# Editing a minibinder against phosphoribosyl-AMP cyclohydrolase

The target is phosphoribosyl-AMP cyclohydrolase from Rhodospirillales.

Target sequence: MVKSASPAPEWTPPGAIVIEEALAALQFDGQGLIPAVAQDATDGRVLMLAWMNRDAVRATLESGRVTYWSRSRGALWRKGDTSGHTQTLVDFRIDCDGDSILLQVAQVGAACHTNRHTCFYRSLGPDEWVEIVGPDVKP

Starting binder: HLPSEEEILYRLLVLVEHAFDALDKAHSPAEEERIMAELREKLNALAAENPEAFEKAVKRLLEEMEEKGYSKGPFFPRFKKMAEEVVRKHLQ

Modelled complex:
């Protein structure tokens, strides 16, 4: 994959000790999972919500490529390996209790496989759901 | 105008990615079955466009999924069986 230029700072992996300390600060649920929100570092849009296990978090911090846990695949799922719509980590944040993660990312292409930049493209109107983000039409 | 093996492989990758993402978020066995049924319908439609290219693309897709460790997941055996059935249906 050709490295794309990014206006946001590139991810510098923390050292192994710091990574293990970060993992220790996280509160994984009874299934070993923690929710993670991906946010576009460029414009602040929330892109998607998915889950990570401990190995997924470690892989993400070490590589800078966002990796989720996928129940259906039974494996780590590195976002964009198939589609090219990668998520490169810009900043890694946790909430006050450490039970959720905010991933600020440089998103290549569409985060949603509907070819939309965000998975949050439907808004509830007074009478019906309204699509507020259309597919990303690329020439 | 017949789609190439590469075009079919890309469309397969997208279909599988969408289906497995949907399965990750499914709330019931009934929803899982609906997702798998929709996937089968889309596979049949794609296979009909170029059955020989579809067969080759499926073989490459399954190899890639194995390399990524997906063969140990709960839906891989069902997907593999489904994809191979679709291949056989359209190559006869």
């Amino acid at each position: 994959m050709v490295k794309s230029a990014s206006p946001a700072p590139e991810w510098t992996p923390p050292g192994a000790i710091v990574i293990e300390e970060a993992l220790a600060a996280l509160q994984f649920d009874g299934q070993g999972l923690i929710p993670a929100v991906a946010q576009d570092a460029t414009d602040g849009r929330v892109l998607m919500l998915a889950w990570m296990n401990r190995d997924a978090v470690r892989a993400t911090l070490e590589s800078g490529r966002v990796t989720y846990w996928s129940r259906s695949r039974g494996a780590l799922w590195r976002k964009g390996d198939t589609s090219g719509h990668t998520q490169t980590l810009v900043d890694f944040r946790i909430d006050c209790d450490g039970d959720s993660i905010l991933l600020q990312v440089a998103q290549v292409g569409a985060a949603c496989h509907t070819n939309r930049h965000t998975c949050f493209y439907r808004s509830l109107g007074p009478d019906e759901w309204v699509e507020i983000v259309g597919p990303d039409v690329k020439p | 105008h017949l789609p190439s093996e590469e075009e079919i492989l890309y469309r397969l990758l997208v279909l599988v990615e969408h289906a497995f993402d949907a399965l990750d978020k499914a709330h019931s066995p009934a929803e899982e079955e609906r997702i798998m049924a929709e996937l089968r319908e889309k596979l049949n439609a794609l296979a009909a466009e170029n059955p020989e290219a579809f067969e080759k693309a499926v073989k490459r897709l399954l190899e890639e999924m194995e390399e990524k460790g997906y063969s140990k997941g709960p839906f891989f055996p069902r997907f593999k069986k489904m994809a191979e059935e679709v291949v056989r249906k359209h190559l006869q």

Every structure and binding effect described here is a computational prediction, not a measurement.

## Lysine in place of Glu17

The binder's Glu17, in helix 1, rests against the target's Trp77. Engineered into the starting design, lysine here is predicted to loosen binding greatly. No reliable pose emerges. The reversed charge probably suits a surface bearing Arg73 and Lys79 poorly.

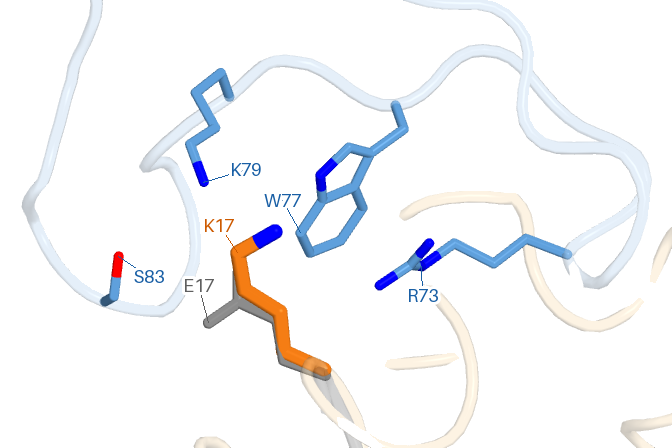
Lysine (orange) in place of Glu17 (gray), overlaid on the earlier pose, with target Arg73, Trp77, Lys79 and Ser83 (blue). These views use one predicted model apiece and draw its polar contacts as dashes; the text goes by what most predictions agree on, which may be fewer bonds.

## Histidine in place of Asp24

Asp24, in helix 1, hydrogen-bonds to the target's Ser70, Ser72 and the backbone of Arg71 and Ser72, and forms a salt bridge with Arg73. Of the running best and the histidine variant, the better predicted binder is the running best, by far. The variant finds no dependable pose, likely because an imidazole cannot replace a compact, charged hydrogen-bond acceptor.

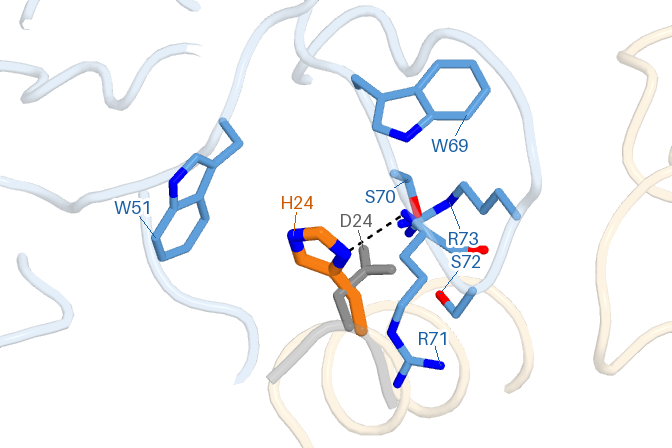
Histidine in place of Asp24, with target Ser70, Arg71, Ser72 and Arg73.

## Tyrosine in place of Asp24

Tyrosine replaces the same aspartate, which grips the target from Ser70 to Arg73. The modelled interaction suffers severely, and the pose is again uncertain. A bulky neutral ring presumably cannot satisfy those closely spaced donors.

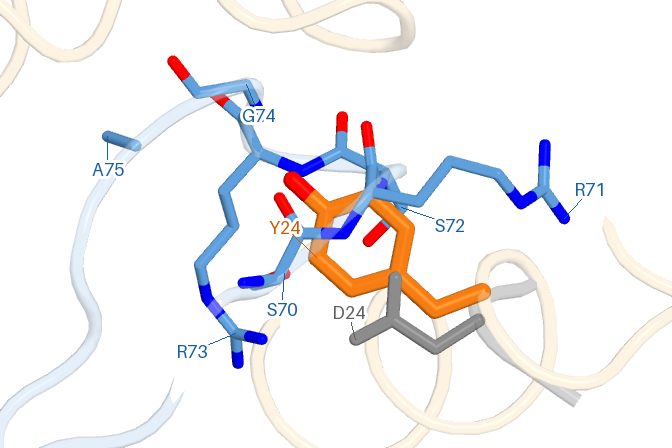
Tyrosine in place of Asp24, overlaid on the earlier pose, with target Ser70 through Ala75.

## Asparagine in place of Leu23

Leu23, in helix 1, hydrogen-bonds through its backbone to the target's Arg71. Engineered into the running best, asparagine is predicted to loosen binding. It keeps that bond and adds one to target Ser72, but the binder's Asp21 loses its salt bridge to Arg73, which may outweigh the gain.

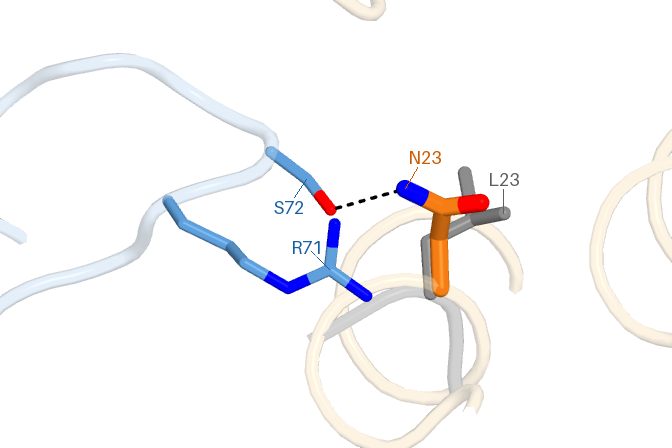
Asparagine in place of Leu23, with target Arg71 and Ser72.

## Serine in place of Lys25

Lys25, in helix 1, only grazes the target's Leu49. Between the running best and the serine variant, neither is the clearly better predicted binder. Ser25 makes no lasting contact, so the position seems peripheral. The edit is not kept.

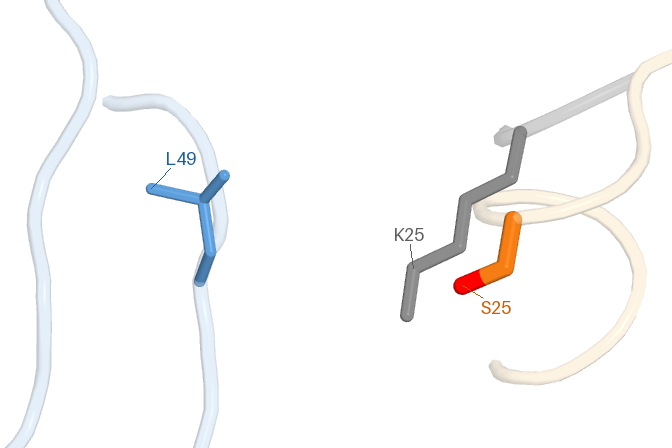
Serine in place of Lys25, with target Leu49.

## Glycine in place of Leu13

Leu13, in helix 1, leans on the target's Thr82. With glycine there, the computed interaction benefits, and this design becomes the running best. Gly13 hardly meets Thr82, but the binder's Tyr10 and Val14 now lie against target Ser83, with Tyr10 bonding to its backbone. Removing the side chain probably lets the helix settle closer.

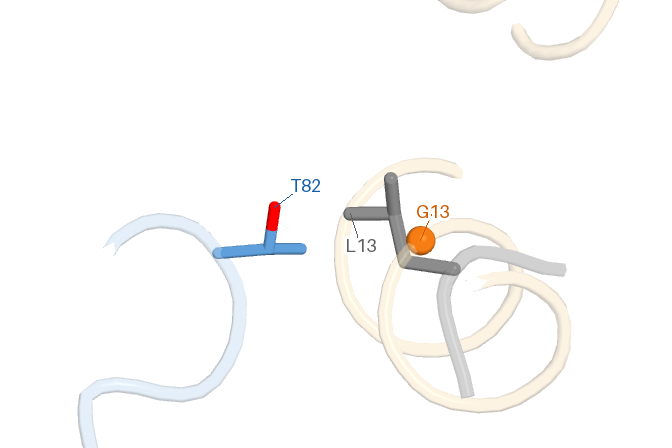
Glycine in place of Leu13, with target Thr82.

## Isoleucine in place of Glu17

Glu17 now hydrogen-bonds to the target's Ser83 and, through its backbone, to Arg73, while still touching Trp77. Isoleucine, built into the running best, is expected to loosen binding sharply. It merely brushes target His113, and the binder's Tyr10 and Val14 leave Ser83. As with lysine, losing the carboxylate appears costly.

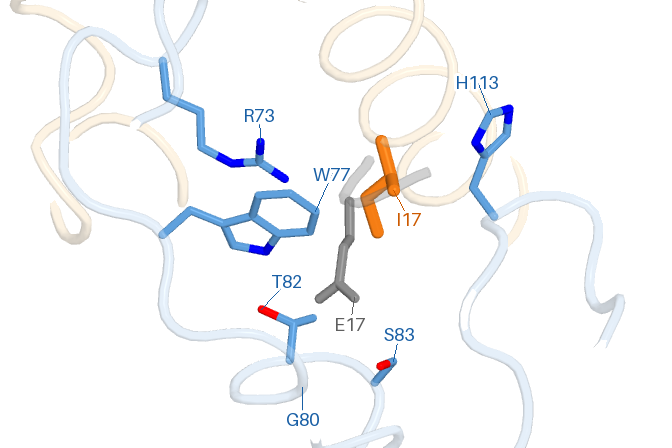
Isoleucine in place of Glu17, with target Arg73, Trp77, Ser83 and His113.

## Phenylalanine in place of Ala26

Ala26, in the loop after helix 1, makes a backbone hydrogen bond to the target's Arg71. Of the running best and the phenylalanine variant, the running best is predicted to bind better. The bond survives and the ring adds no contact, so the contacts leave the decline unexplained.

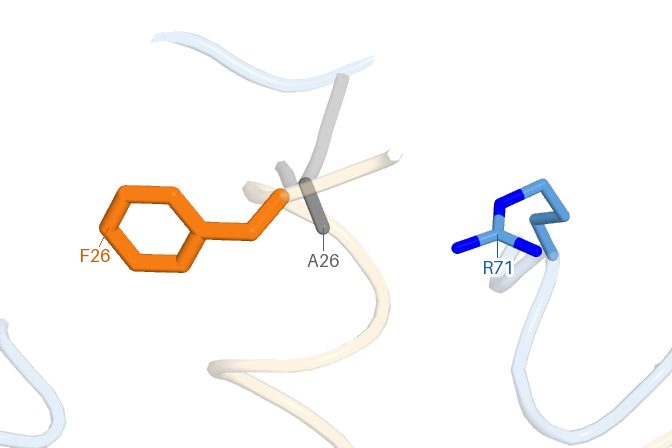
Phenylalanine in place of Ala26, with target Arg71.

## Leucine in place of Asp21, serine of Ala22, glutamate of Asp24, aspartate of Glu32

On the target, Asp21 pairs with Arg73 and touches Trp77 and His113, Ala22 meets His113, and Asp24 holds Ser70 through Arg73. Glu32, in helix 2, pairs with Arg71. With all four replaced, the predicted interaction suffers badly.

The pose shifts and the salt bridges from these positions disappear. Leu21 keeps the ring contacts, Ser22 nearly loses His113, Glu24 lets go of Ser72, and Asp32 makes no steady contact. Losing charge pairs may matter, but no single edit can be blamed.

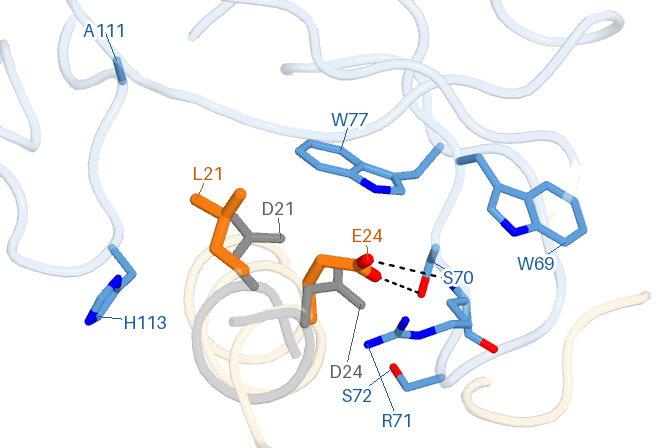
Glutamate in place of Asp24 and leucine in place of Asp21, with target Ser70, Arg71, Ser72, Trp77 and His113.

## Serine in place of Asp24

Serine replaces the aspartate bonded to the target's Ser70 through Arg73. Engineered into the running best, it loosens predicted binding. Ser24 only rests on target Ser70, and the pose moves. A small side chain seems easier to accommodate than a ring, but does not reproduce the carboxylate's bonds.

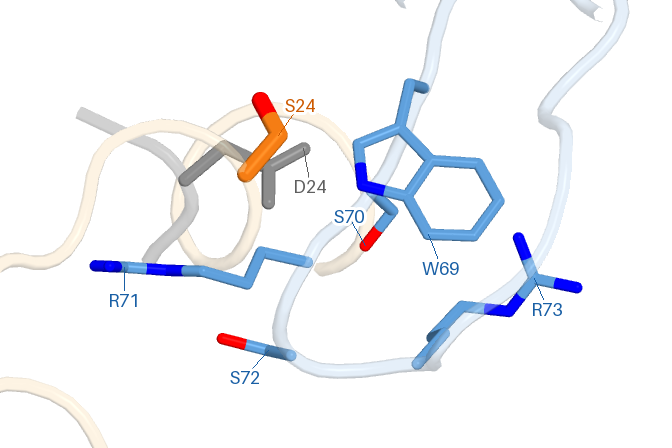
Serine in place of Asp24, with target Ser70, Arg71, Ser72 and Arg73.

## Phenylalanine in place of His18

His18, in helix 1, lies against the target's His113 and hydrogen-bonds to its backbone. Of the running best and the phenylalanine variant, the better predicted binder is the variant, which is carried forward. Phe18 gives up the bond but spreads across target His85, His113 and Asn115. Broader packing apparently counts for more here.

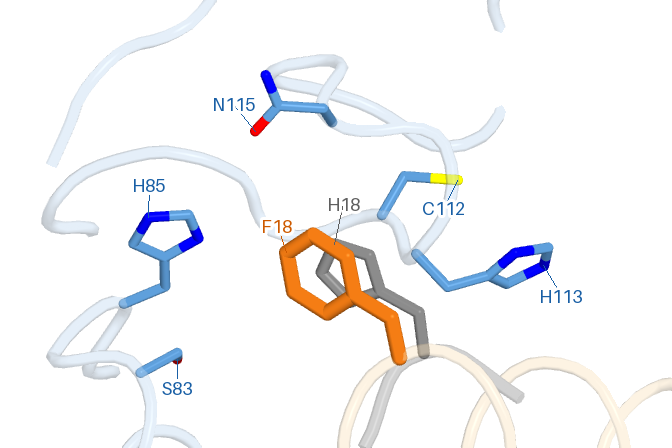
Phenylalanine in place of His18, with target His85, His113 and Asn115.

## Tryptophan in place of Tyr70

The binder's Tyr70, in the loop after helix 3, sits on the target's Arg73 and Ala75. With tryptophan there, the modelled interaction is essentially unaffected, and the running best stays. The indole exchanges Ala75 for Trp77, while the binder's Asp21 leaves Trp77 and pairs with target Lys79. These trades may cancel.

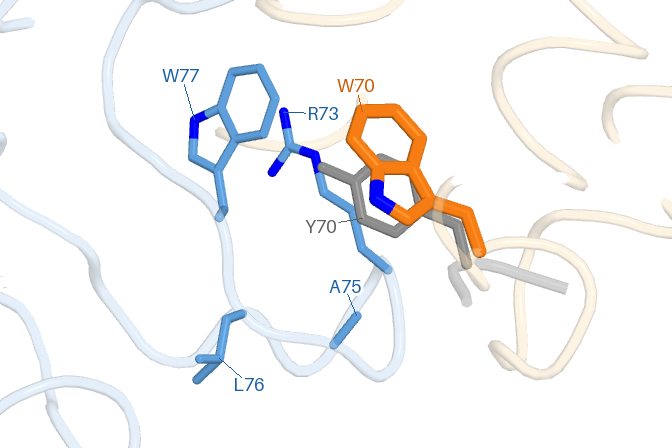
Tryptophan in place of Tyr70, with target Arg73, Ala75 and Trp77.

## Histidine in place of Tyr10, methionine of Glu64, phenylalanine of Lys68, tryptophan of Tyr70

Tyr10, in helix 1, bonds to the backbone of the target's Ser83, and Tyr70 covers its Arg73 and Ala75. In helix 3, Glu64 skims target Thr82, and Lys68 skims Ala75, Asp81 and Thr82. Engineered together, these edits are predicted to tighten binding, giving a new running best.

On the target, His10 bonds to the backbone of Pro139, Phe68 lies on Asp81, and Met64 just reaches it. Trp70 contacts Arg73, Trp77 and Thr82 and bonds to the Leu76 backbone. The binder's Glu17 gains a salt bridge to target Lys79. Tryptophan alone made little difference, so the gain probably needs some of the other edits.

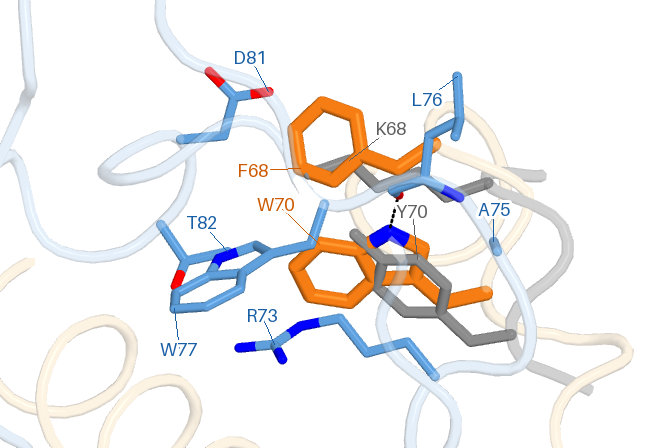
Tryptophan in place of Tyr70 and phenylalanine in place of Lys68, with target Arg73, Leu76, Trp77, Asp81 and Thr82.

## Valine in place of Phe18, methionine of Asp21, valine of Ala22, leucine of Phe68

Phe18 spans the target's His85, Ala110, His113 and Asn115. Asp21 touches its Trp77 and His113, Ala22 its His113, and Phe68 its Asp81. Of the running best and this variant, the running best is expected to bind better. Val18 reaches only His113, the other replacements keep their partners, and the binder's Leu61 leaves target Thr82. The lost ring at position 18 is a plausible cause, though it is not isolated.

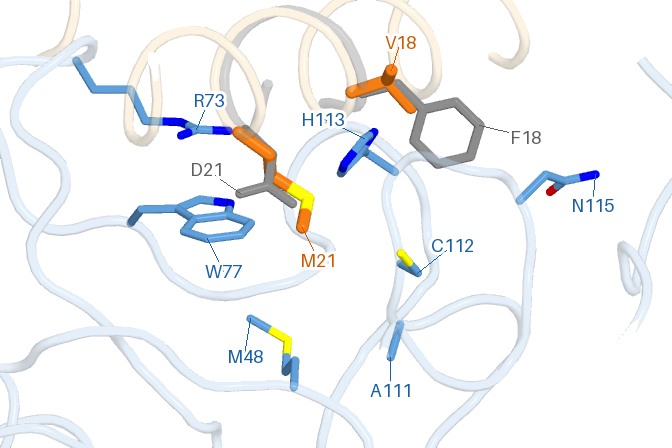
Methionine in place of Asp21 and valine in place of Phe18, with target Trp77, His113 and Asn115.

## Tyrosine in place of Val14, serine of Glu17, tryptophan of Phe20, glutamine of Gly73

On the target, Val14 meets Ser83, His85 and Pro139, Glu17 bonds to Lys79, Gly80 and Ser83, and Phe20 lies on Ser72 and Arg73. The binder's Gly73, in a loop, grazes target Ser72 through Gly74. With all four replaced, the computed interaction suffers heavily, and no credible pose remains. Removing the carboxylate and adding bulk could both contribute.

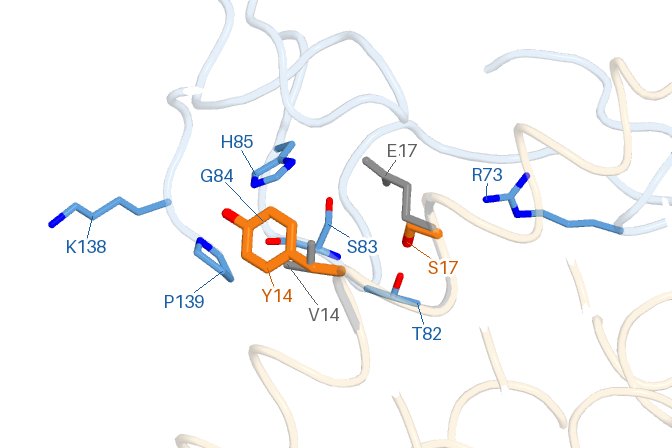
Serine in place of Glu17 and tyrosine in place of Val14, overlaid on the earlier pose, with target Ser83, His85 and Pro139.

## Isoleucine in place of Gly73

The binder's Gly73 makes only glancing contact with the target's Ser72, Arg73 and Gly74. Engineered into the running best, isoleucine is predicted to loosen binding greatly. It presses on target Arg73, while the binder's Phe18 loses Ala110, Phe20 its packing on Ser72, and Trp70 its bond to Leu76. A branched side chain may crowd the interface or distort the loop.

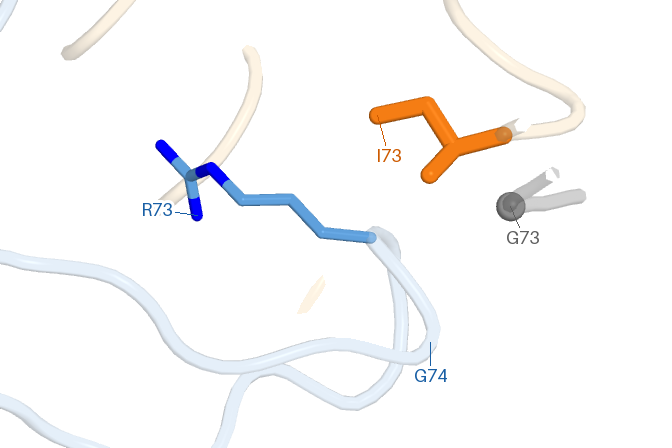
Isoleucine in place of Gly73, with target Arg73 and Gly74.

## The final design

The best design carries His10, Gly13, Phe18, Met64, Phe68 and Trp70. It is predicted to bind far better than the starting design, with a confidently modelled interface.

Final sequence: HLPSEEEILHRLGVLVEFAFDALDKAHSPAEEERIMAELREKLNALAAENPEAFEKAVKRLLEMMEEFGWSKGPFFPRFKKMAEEVVRKHLQ

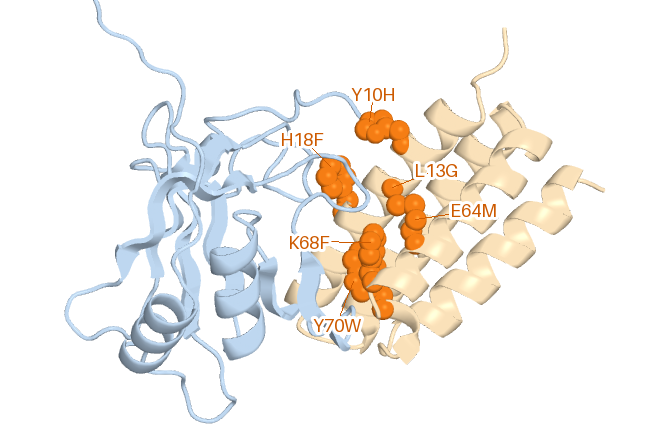
The final complex, with the target pale blue, the binder pale orange and the changed side chains as orange spheres.

## What the target wants

The predictions favor two acidic anchors on the binder's helix 1: Asp24 for the target's Ser70 through Arg73, and Glu17 for its Lys79, Gly80 and Ser83. They also favor glycine at binder position 13, beside target Thr82, and phenylalanine at 18, across target His85, His113 and Asn115. The binder's Val14 and Phe20 add packing, and His10, Met64, Phe68 and Trp70 are supported only as a group.

The predictions argue against replacing either anchor, against asparagine at binder position 23 or phenylalanine at 26, and against bulk at the binder's Gly73, where even glancing contact seems to leave little room.